# Tuning a nanobody against a CHAP domain protein

The target is a CHAP domain-containing protein from Gammaproteobacteria. The site spans a short helix, a strand and neighboring loops.

Target sequence: MTLDEILAIPYQPNGRSQSGADCYGIVRMARVYLFNKPWMPVHGGVEGSDKRALTDAVRAEAPNYREVRPQPGAIACAFRGSLCTHIAIVVDVDGKRMILETDEPGRGGHGPRLVNLRYFEQRFLKVVYYDD

Starting nanobody sequence: EVQLQASGGGLVQAGGSLRLSCAASGSISSDYVMAWYRQSPGKERELVAKSTRYGTDVADSVKGRFTISNDAAKNTVDLQMNSLKPEDTAVYYCNALNDYYSRGKYTNIDVWGQGTQVTVSS

Predicted structure:
């Protein structure tokens, strides 16, 4: 699966597949298909829009990761206080460091997209990067 | 295509208040990062406050004194500055940021307004 194919996956709450994905699902697939990393746990029943459940999933996985600078393959976690509100993944495209993300269309989101790193970091109150 | 016009600067006594306004020529969507920066002579431009769909934040040096807000009716992003100090003297700039690629469409918005001078006298 290529980056362009991942960018074509429609947003789907709790989605973990090529037919639909949420923010956790897109990060999970990108780590495998773009970075040859192990599959992350599915965390069924955790919707990306349920920020408490997303936070709990991130905290359950955090011991397997270390905090890093924004490097390709790193998981970007956005926080509002102690609440993880969004996750995404760092990619390099044409020599530029960007963020691959997805969010629900019609609720201020745009589905899957690439955003500039500075824009991503300024859009959120706090961003932390993790890699294994 | 988005243009920003900052206003509301001026001379004020220490302890006083000012409200800066940044008027946009186009719609400000929730996807924009709207921000106020300032620059004192001989210093780097620094972030003062930002507003995003995920919330607002202000620099530590102005926390509790400055507030950023959006006014959808006026299509402005305002900076309320209270308890002003001589150290707040600077040229204040507003900025709109939205930089992404989606579905074959590239959006590259990083627009700055003209500065407005704020001078705080003792």
């Amino acid at each position: 699966m290529t980056l362009d194919e991942i960018l074509a996956i429609p947003y789907q709450p709790n989605g973990r597949s090529q037919s639909g994905a949420d923010c956790y699902g897109i990060v999970r697939m990108a780590r495998v298909y773009l970075f040859n990393k192990p599959w992350m746990p599915v965390h069924g029943g955790v919707e990306g829009s349920d920020k408490r459940a997303l936070t709990d999933a991130v905290r359950a996985e955090a011991p397997n990761y270390r905090e890093v600078r924004p490097q390709p393959g790193a998981i970007a976690c956005a926080f509002r206080g102690s609440l993880c509100t969004h996750i995404a993944i760092v990619v390099d495209v044409d020599g530029k460091r960007m963020i691959l993300e997805t969010d629900e269309p019609g609720r201020g989101g745009h589905g899957p997209r690439l955003v500039n790193l500075r824009y991503f970091e300024q859009r959120f109150l706090k961003v932390v990067y993790y890699d294994d | 295509e988005v243009q920003l016009q900052a206003s509301g600067g001026g001379l004020v006594q220490a302890g006083g208040s000012l409200r800066l306004s940044c008027a946009a020529s186009g719609s400000i969507s929730s996807d924009y990062v709207m921000a106020w920066y300032r620059q004192s002579p001989g210093k780097e431009r620094e972030l003062v406050a930002k507003s995003t769909r995920y919330g607002t934040d202000v620099a530590d040096s102005v926390k509790g004194r400055f507030t950023i807000s959006n006014d959808a009716a006026k299509n402005t992003v305002d900076l309320q500055m209270n308890s002003l100090k001589p150290e707040d003297t600077a040229v204040y700039y507003c900025n709109a940021l939205n930089d992404y690629y989606s579905r074959g469409k590239y959006t590259n918005i990083d627009v700055w307004g003209q500065g407005t001078q704020v001078t705080v006298s003792s």

All structures and outcomes here are computed, not measured: each effect comes from comparing predicted interfaces. Every step makes one or two swaps in the reference, the best binder so far. Residues are numbered sequentially along each chain, without an antibody numbering scheme.

## Threonine in place of Asp31

Would this CDR1 swap likely compromise the binder's hold on the target? Yes, the predicted hold weakens.

Asp31 forms a salt bridge with target Arg113 and hydrogen bonds with target His110 and Tyr119. Threonine lacks the charge, a plausible cause, but the variant cannot be placed reliably on the target. Aspartate stays.

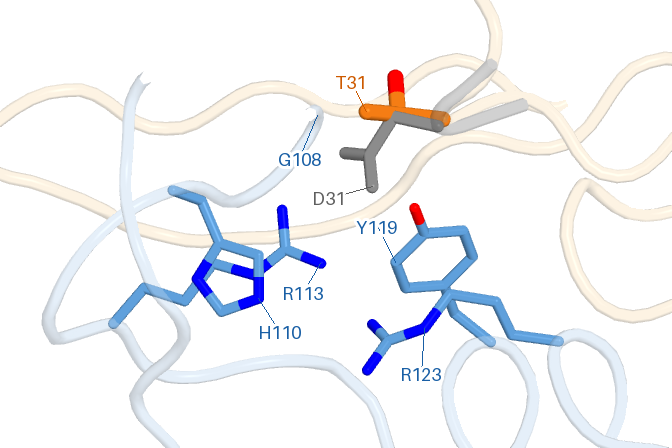
Threonine (orange) in place of Asp31 (gray), with target residues in blue, including His110, Arg113 and Tyr119. Throughout, dashed lines are the polar contacts of just the one model drawn; the description keeps to bonds found in a majority of the models.

## Serine in place of Leu97

What is the verdict on serine at this CDR3 position: tighter, looser or the same? Predicted binding is about the same.

Leucine rests against target Arg118, Tyr119 and Gln122, whereas serine reaches only Tyr119. Binder Asp31 and Asp110 also lose their links to target His110 and Arg118, respectively. The contacts do not explain why this is tolerated. The reference keeps leucine.

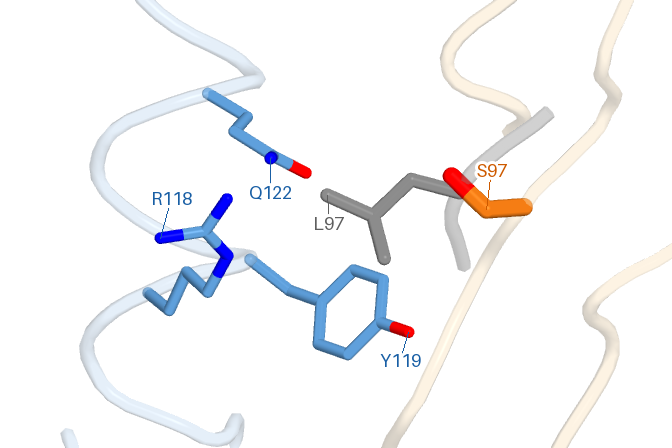
Serine in place of Leu97, beside target Arg118, Tyr119 and Gln122.

## Valine in place of Asp99

Suppose CDR3 carries valine here: is the binder poorer? No, it is predicted to be better.

Aspartate lies against target Asn116 and Tyr119, and its backbone hydrogen bonds to that of Asn116. Valine keeps only the Tyr119 contact, and contacts also disappear at binder Asp31, Asn98 and Tyr100. These losses cannot explain a gain, though a nonpolar side chain may sit more comfortably by the aromatic ring. Val99 enters the reference.

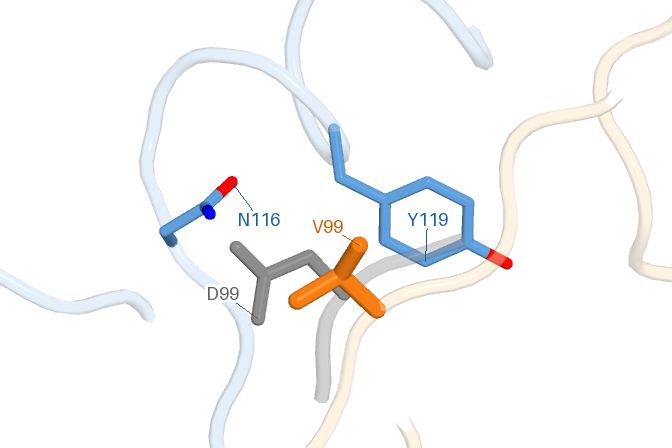
Valine in place of Asp99, beside target Asn116 and Tyr119.

## Arginine in place of Tyr54, glutamine in place of Leu97

What is the likely effect of this pair? A large predicted loss in binding.

In CDR2, Tyr54 hydrogen bonds to target Asp103 and leans on target Arg123 and Phe124, while Leu97 covers the target helix. Arginine might be repelled by Arg123, and glutamine makes a nonpolar contact polar. With no trustworthy model of the complex, both ideas remain guesses. Neither swap is kept.

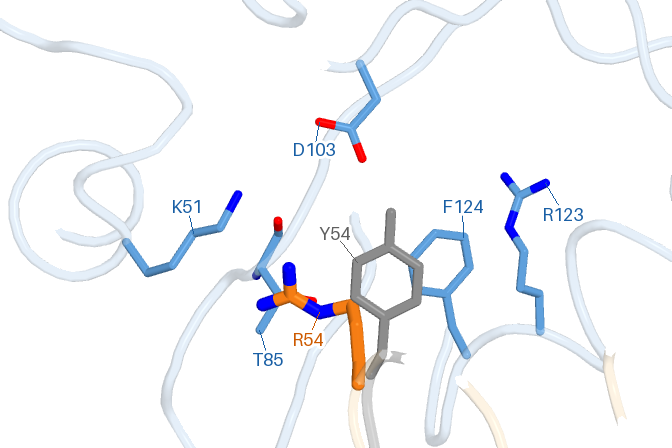
Arginine in place of Tyr54, overlaid on the earlier design's pose near target Asp103, Arg123 and Phe124.

## Asparagine in place of Thr56, glycine in place of Asp110

Do these swaps make the binder less effective? Yes, far less effective in the prediction.

CDR2 position 56 only grazes target Leu125 with either side chain. In CDR3, glycine removes the salt bridge from Asp110 to target Arg118, and binder Asp31, Val33 and Leu97 lose some contact with the helix. The missing bridge seems the likelier cause, although this step cannot separate the swaps. The reference stands.

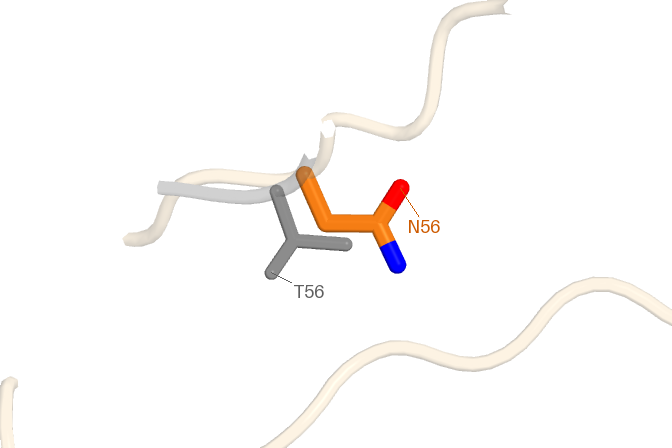
Asparagine in place of Thr56, with no target residue near enough to draw.

## Arginine in place of Asp31, histidine in place of Arg53

Does the binder bind better with these swaps? No, it is predicted to bind far worse.

In this reference, Asp31 pairs with target Arg113 and Arg123, and Arg53 in CDR2 pairs with target Asp103. Arginine at 31 retains only a backbone hydrogen bond to target Tyr119, while histidine just brushes target Arg107 and Gly108. Losing the charge pairs, and adding positive charge among arginines, probably accounts for the drop. Both swaps are discarded.

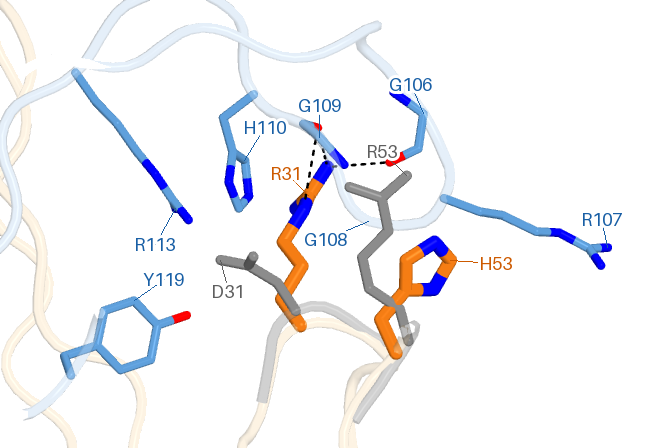
Arginine in place of Asp31 and histidine in place of Arg53, near target Arg107, Gly108, Arg113 and Tyr119.

## Leucine in place of Ser30, serine in place of Thr52

Would this pair likely compromise the hold? Unlikely; the hold is expected to tighten.

In CDR1, Ser30 scarcely reaches target Arg107 and Gly108, but the longer leucine settles against both. In CDR2, serine preserves threonine's packing on target Arg123 and the hydrogen bond to its backbone. Binder Tyr101 gains contact with target Leu7, while binder Leu97 and Val99 lose some packing. Leucine's reach may help, but neither swap is tested alone. Both join the reference.

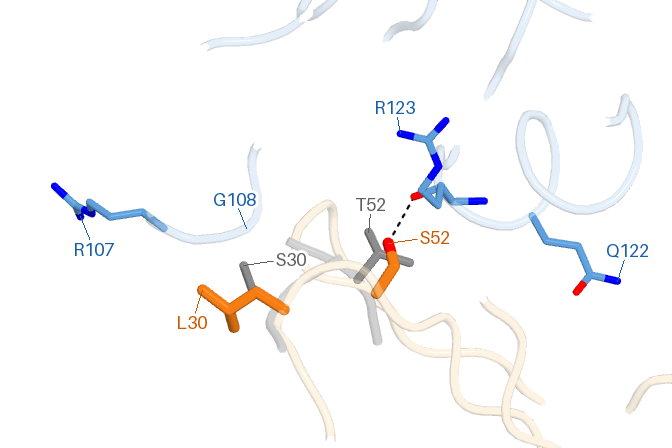
Leucine in place of Ser30 and serine in place of Thr52, with target Arg107, Gly108 and Arg123.

## Glycine in place of Asp110

Is binding tighter, looser or the same with this glycine alone? Much looser, by prediction.

Glycine has no side chain to replace the salt bridge to target Arg118, and the variant finds no dependable pose. Added flexibility in CDR3 may contribute too. This suggests that glycine could account for the earlier loss alongside asparagine at 56. Asp110 stays.

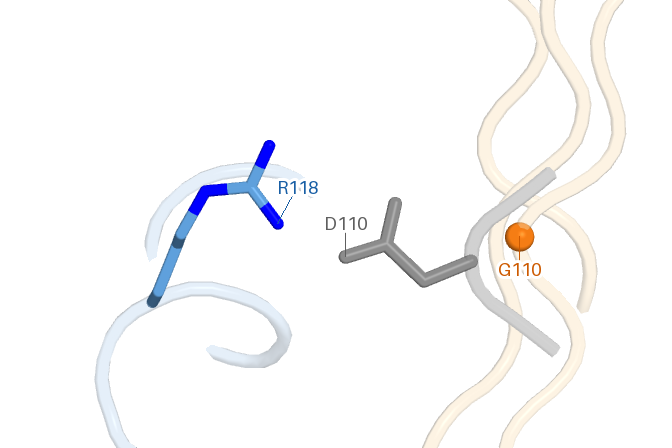
Glycine in place of Asp110, beside target Arg118.

## Tyrosine in place of Leu97, tryptophan in place of Tyr106

Suppose CDR3 carries both swaps: is the binder poorer? No, the modelled binding improves.

Tyrosine keeps leucine's packing against target Arg118 and Tyr119 and adds a hydrogen bond to target Asn116. Tyr106 has no lasting contact, whereas the larger tryptophan meets the nonpolar side chain of target Met98. Binder Tyr100 also engages target His110, although binder Arg103 leaves target Leu7 and Ala8. Either swap could supply the gain, and both are carried forward.

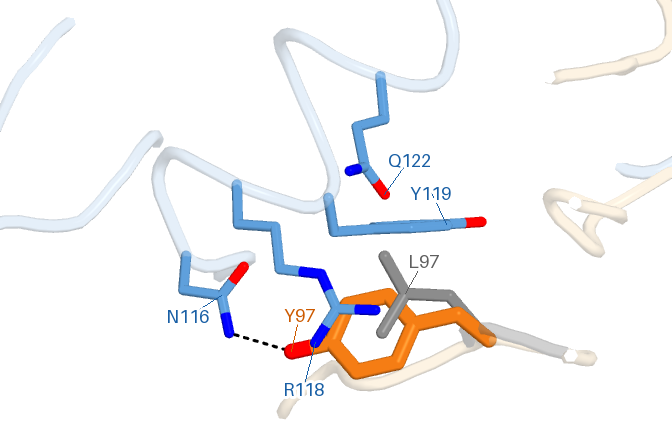
Tyrosine in place of Leu97, among target Asn116, Arg118 and Tyr119.

## Threonine in place of Arg53

What is the likely effect of this CDR2 swap? A loss in predicted binding.

Arginine forms a salt bridge with target Asp103 and a hydrogen bond to the backbone of target Arg107. Threonine, short and neutral, holds nothing consistently. New packing by binder Asn98 and Tyr100 apparently cannot compensate, so the position seems to need reach and positive charge. Arg53 remains.

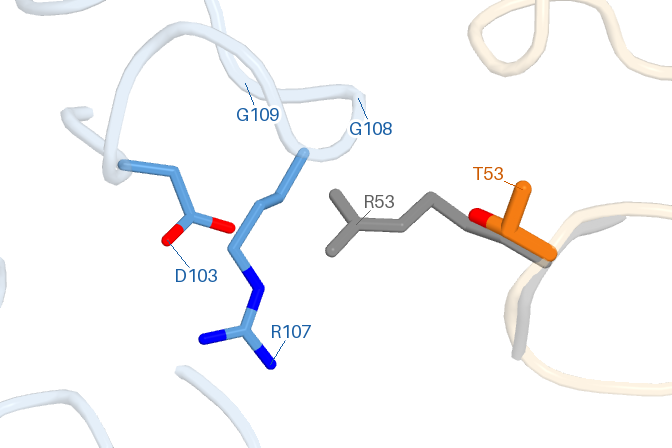
Threonine in place of Arg53, near target Asp103 and Arg107.

## Phenylalanine in place of Tyr97, aspartate in place of Val99

Do these CDR3 swaps render the binder less effective? Yes, it is computed to be less effective.

Phenylalanine still lies on the target helix but has no hydroxyl to bond with target Asn116. Aspartate, replacing a lightly touching valine, recovers its backbone bond to Asn116. However, binder Asp31 loses target His110, and framework Tyr37 loses its hydrogen bond to target Arg118. Either swap may be costly, and the reference is unchanged.

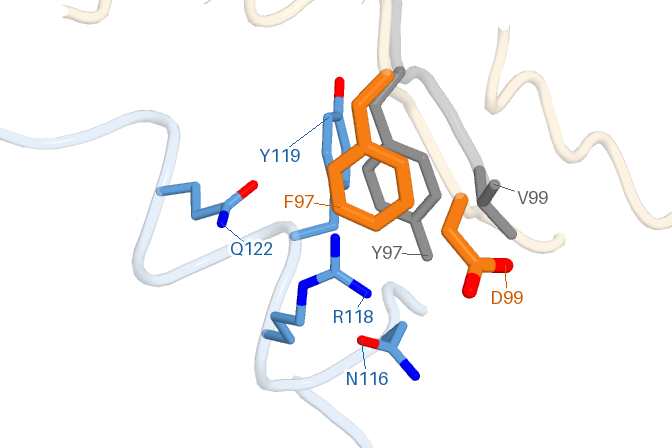
Phenylalanine in place of Tyr97 and aspartate in place of Val99, with target Asn116, Arg118 and Tyr119.

## Phenylalanine in place of Tyr97, histidine in place of Tyr100

Does the binder do better with both CDR3 tyrosines replaced? No, predicted binding is worse.

Position 97 again loses its hydrogen bond to target Asn116. Histidine touches target Arg113 and Val115 but gives up Tyr100's hydrogen bond and packing with target His110, which binder Asp31 also releases. The tyrosine hydroxyls may therefore matter, though their separate shares are unknown. Both tyrosines stay.

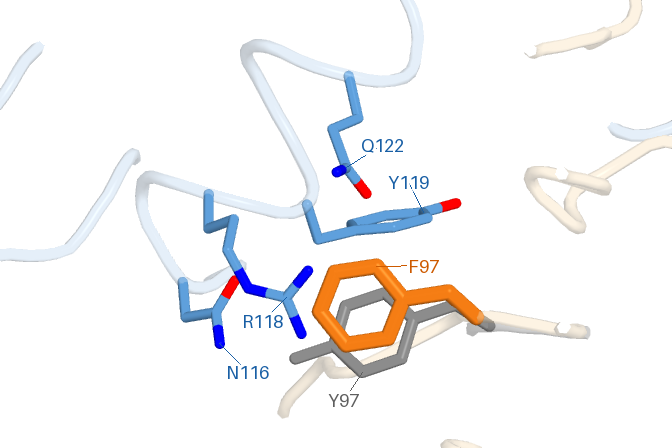
Phenylalanine in place of Tyr97, beside target Asn116, Arg118, Tyr119 and Gln122.

## Leucine in place of Tyr97, aspartate in place of Val99

Would restoring these starting residues compromise the hold? Yes, it is expected to weaken.

Leucine keeps the packing on target Arg118 and Tyr119 without tyrosine's bond to target Asn116. Aspartate bonds to Asn116 instead, but binder Asp31 loses target His110, and binder Lys50 loses its bond to the backbone of target Gln122. Simply bonding to Asn116 appears insufficient. The reference retains Tyr97 and Val99.

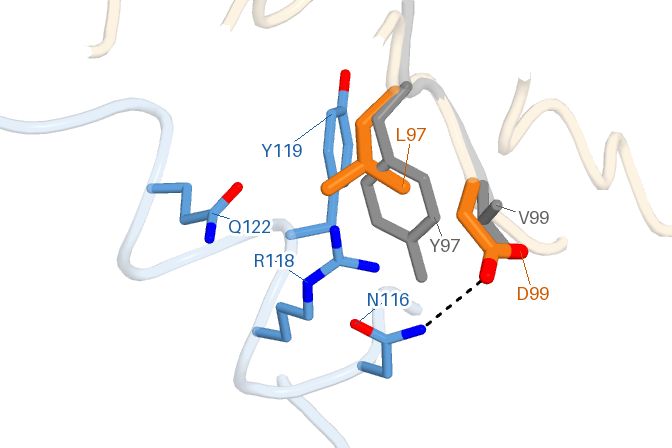
Leucine in place of Tyr97 and aspartate in place of Val99, near target Asn116, Arg118 and Tyr119.

## Tyrosine in place of Asp31, leucine in place of Val33

What is the verdict on this CDR1 pair: tighter, looser or the same? Far looser in the prediction.

Tyrosine removes the charge that pairs with target Arg113, while leucine adds bulk where valine fits against target Tyr119, Gln122 and Arg123. Lost attraction and crowding are both plausible, but the variant's placement is too uncertain to reveal its contacts. Neither swap is adopted.

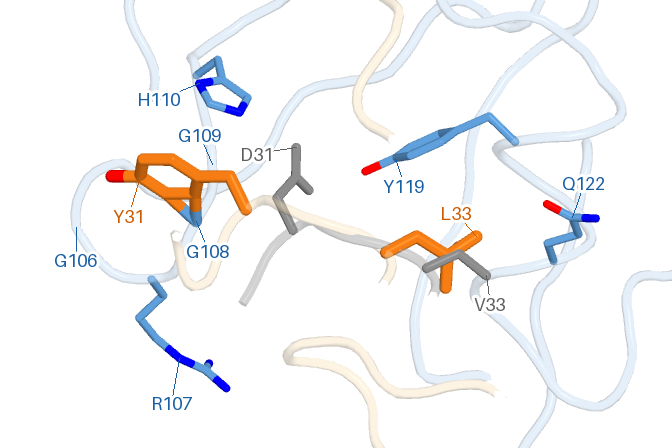
Tyrosine in place of Asp31 and leucine in place of Val33, with target His110, Tyr119 and Gln122.

## Asparagine in place of Asp31, histidine in place of Arg53

Suppose both are present: is the binder poorer? Yes, it is predicted to be much poorer.

Asparagine resembles aspartate in shape, yet keeps only the backbone bond to target Tyr119, losing target His110 and Arg113. Histidine gives up the bridge to target Asp103 and merely skims target Arg107. Binder Tyr100 also loses His110. Polarity seems a poor substitute for charge, though the cost cannot be divided between the swaps. The reference stands.

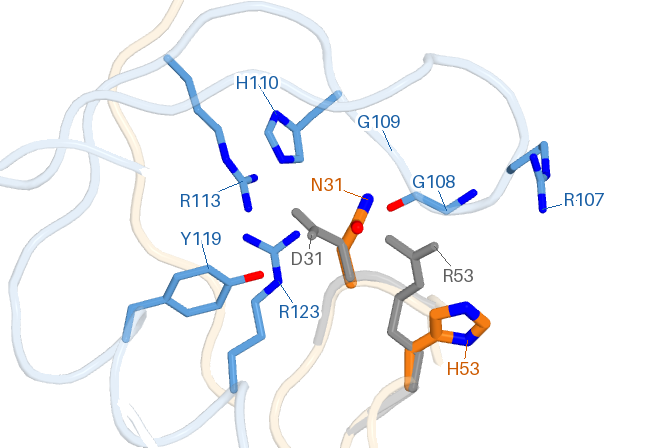
Asparagine in place of Asp31 and histidine in place of Arg53, near target Arg107, His110, Arg113 and Tyr119.

## Isoleucine in place of Val33

What is the likely effect of this extra carbon in CDR1? A predicted loss in binding.

Isoleucine touches target Tyr119, Gln122 and Arg123, just as valine does. Elsewhere, however, binder Tyr37, Lys50 and Asn95 lose hydrogen bonds to the target helix. The larger side chain may prop the surfaces apart. Valine stays.

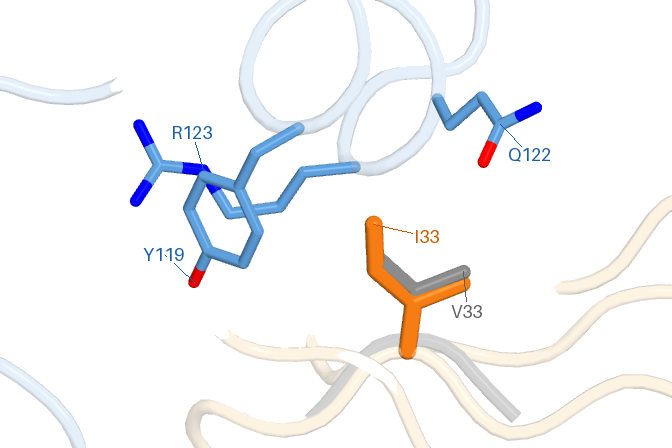
Isoleucine in place of Val33, beside target Tyr119, Gln122 and Arg123.

## Aspartate in place of Tyr101

Does this CDR3 swap make the binder less effective? Yes, modelled binding falls sharply.

Both residues form a backbone hydrogen bond with target Leu114, but only tyrosine packs against target Leu7 and Leu114. Binder Ser102 also loses its bond to the backbone of target Pro112. A small charged group probably suits this greasy patch poorly. Tyr101 is retained.

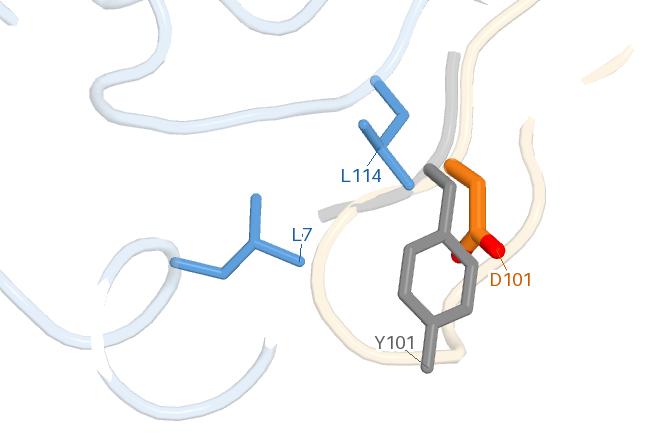
Aspartate in place of Tyr101, beside target Leu7 and Leu114.

## What this target wants from a binder

The best design carries Leu30, Ser52, Tyr97, Val99 and Trp106. It is predicted to bind far better than the starting nanobody, with a confidently modelled interface.

Final sequence: EVQLQASGGGLVQAGGSLRLSCAASGSISLDYVMAWYRQSPGKERELVAKSSRYGTDVADSVKGRFTISNDAAKNTVDLQMNSLKPEDTAVYYCNAYNVYYSRGKWTNIDVWGQGTQVTVSS

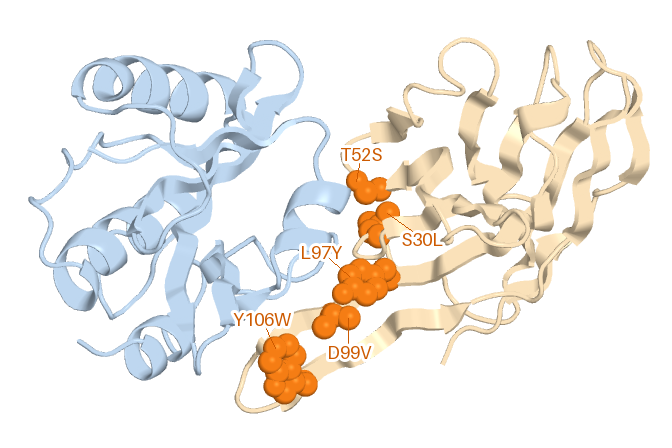
The final complex, with the target pale blue, the binder pale orange and side chains that differ from the start as orange spheres.

The predictions favor matched charges: binder Asp31 against target Arg113, binder Asp110 against target Arg118, and binder Arg53 against target Asp103. They also favor an aromatic ring at 101 over the target's leucines and a compact valine at 33 against its helix, around which binder Tyr37, Lys50 and Tyr54 supply hydrogen bonds.

Valine is preferred to aspartate at 99. Hydrogen-bonding tyrosines at 97 and 100, and larger nonpolar surfaces at 30 and 106, also look useful, although that evidence comes from paired swaps.

The predictions argue against neutralizing or reversing the paired charges, enlarging position 33, or trading the ring at 101 for an acid.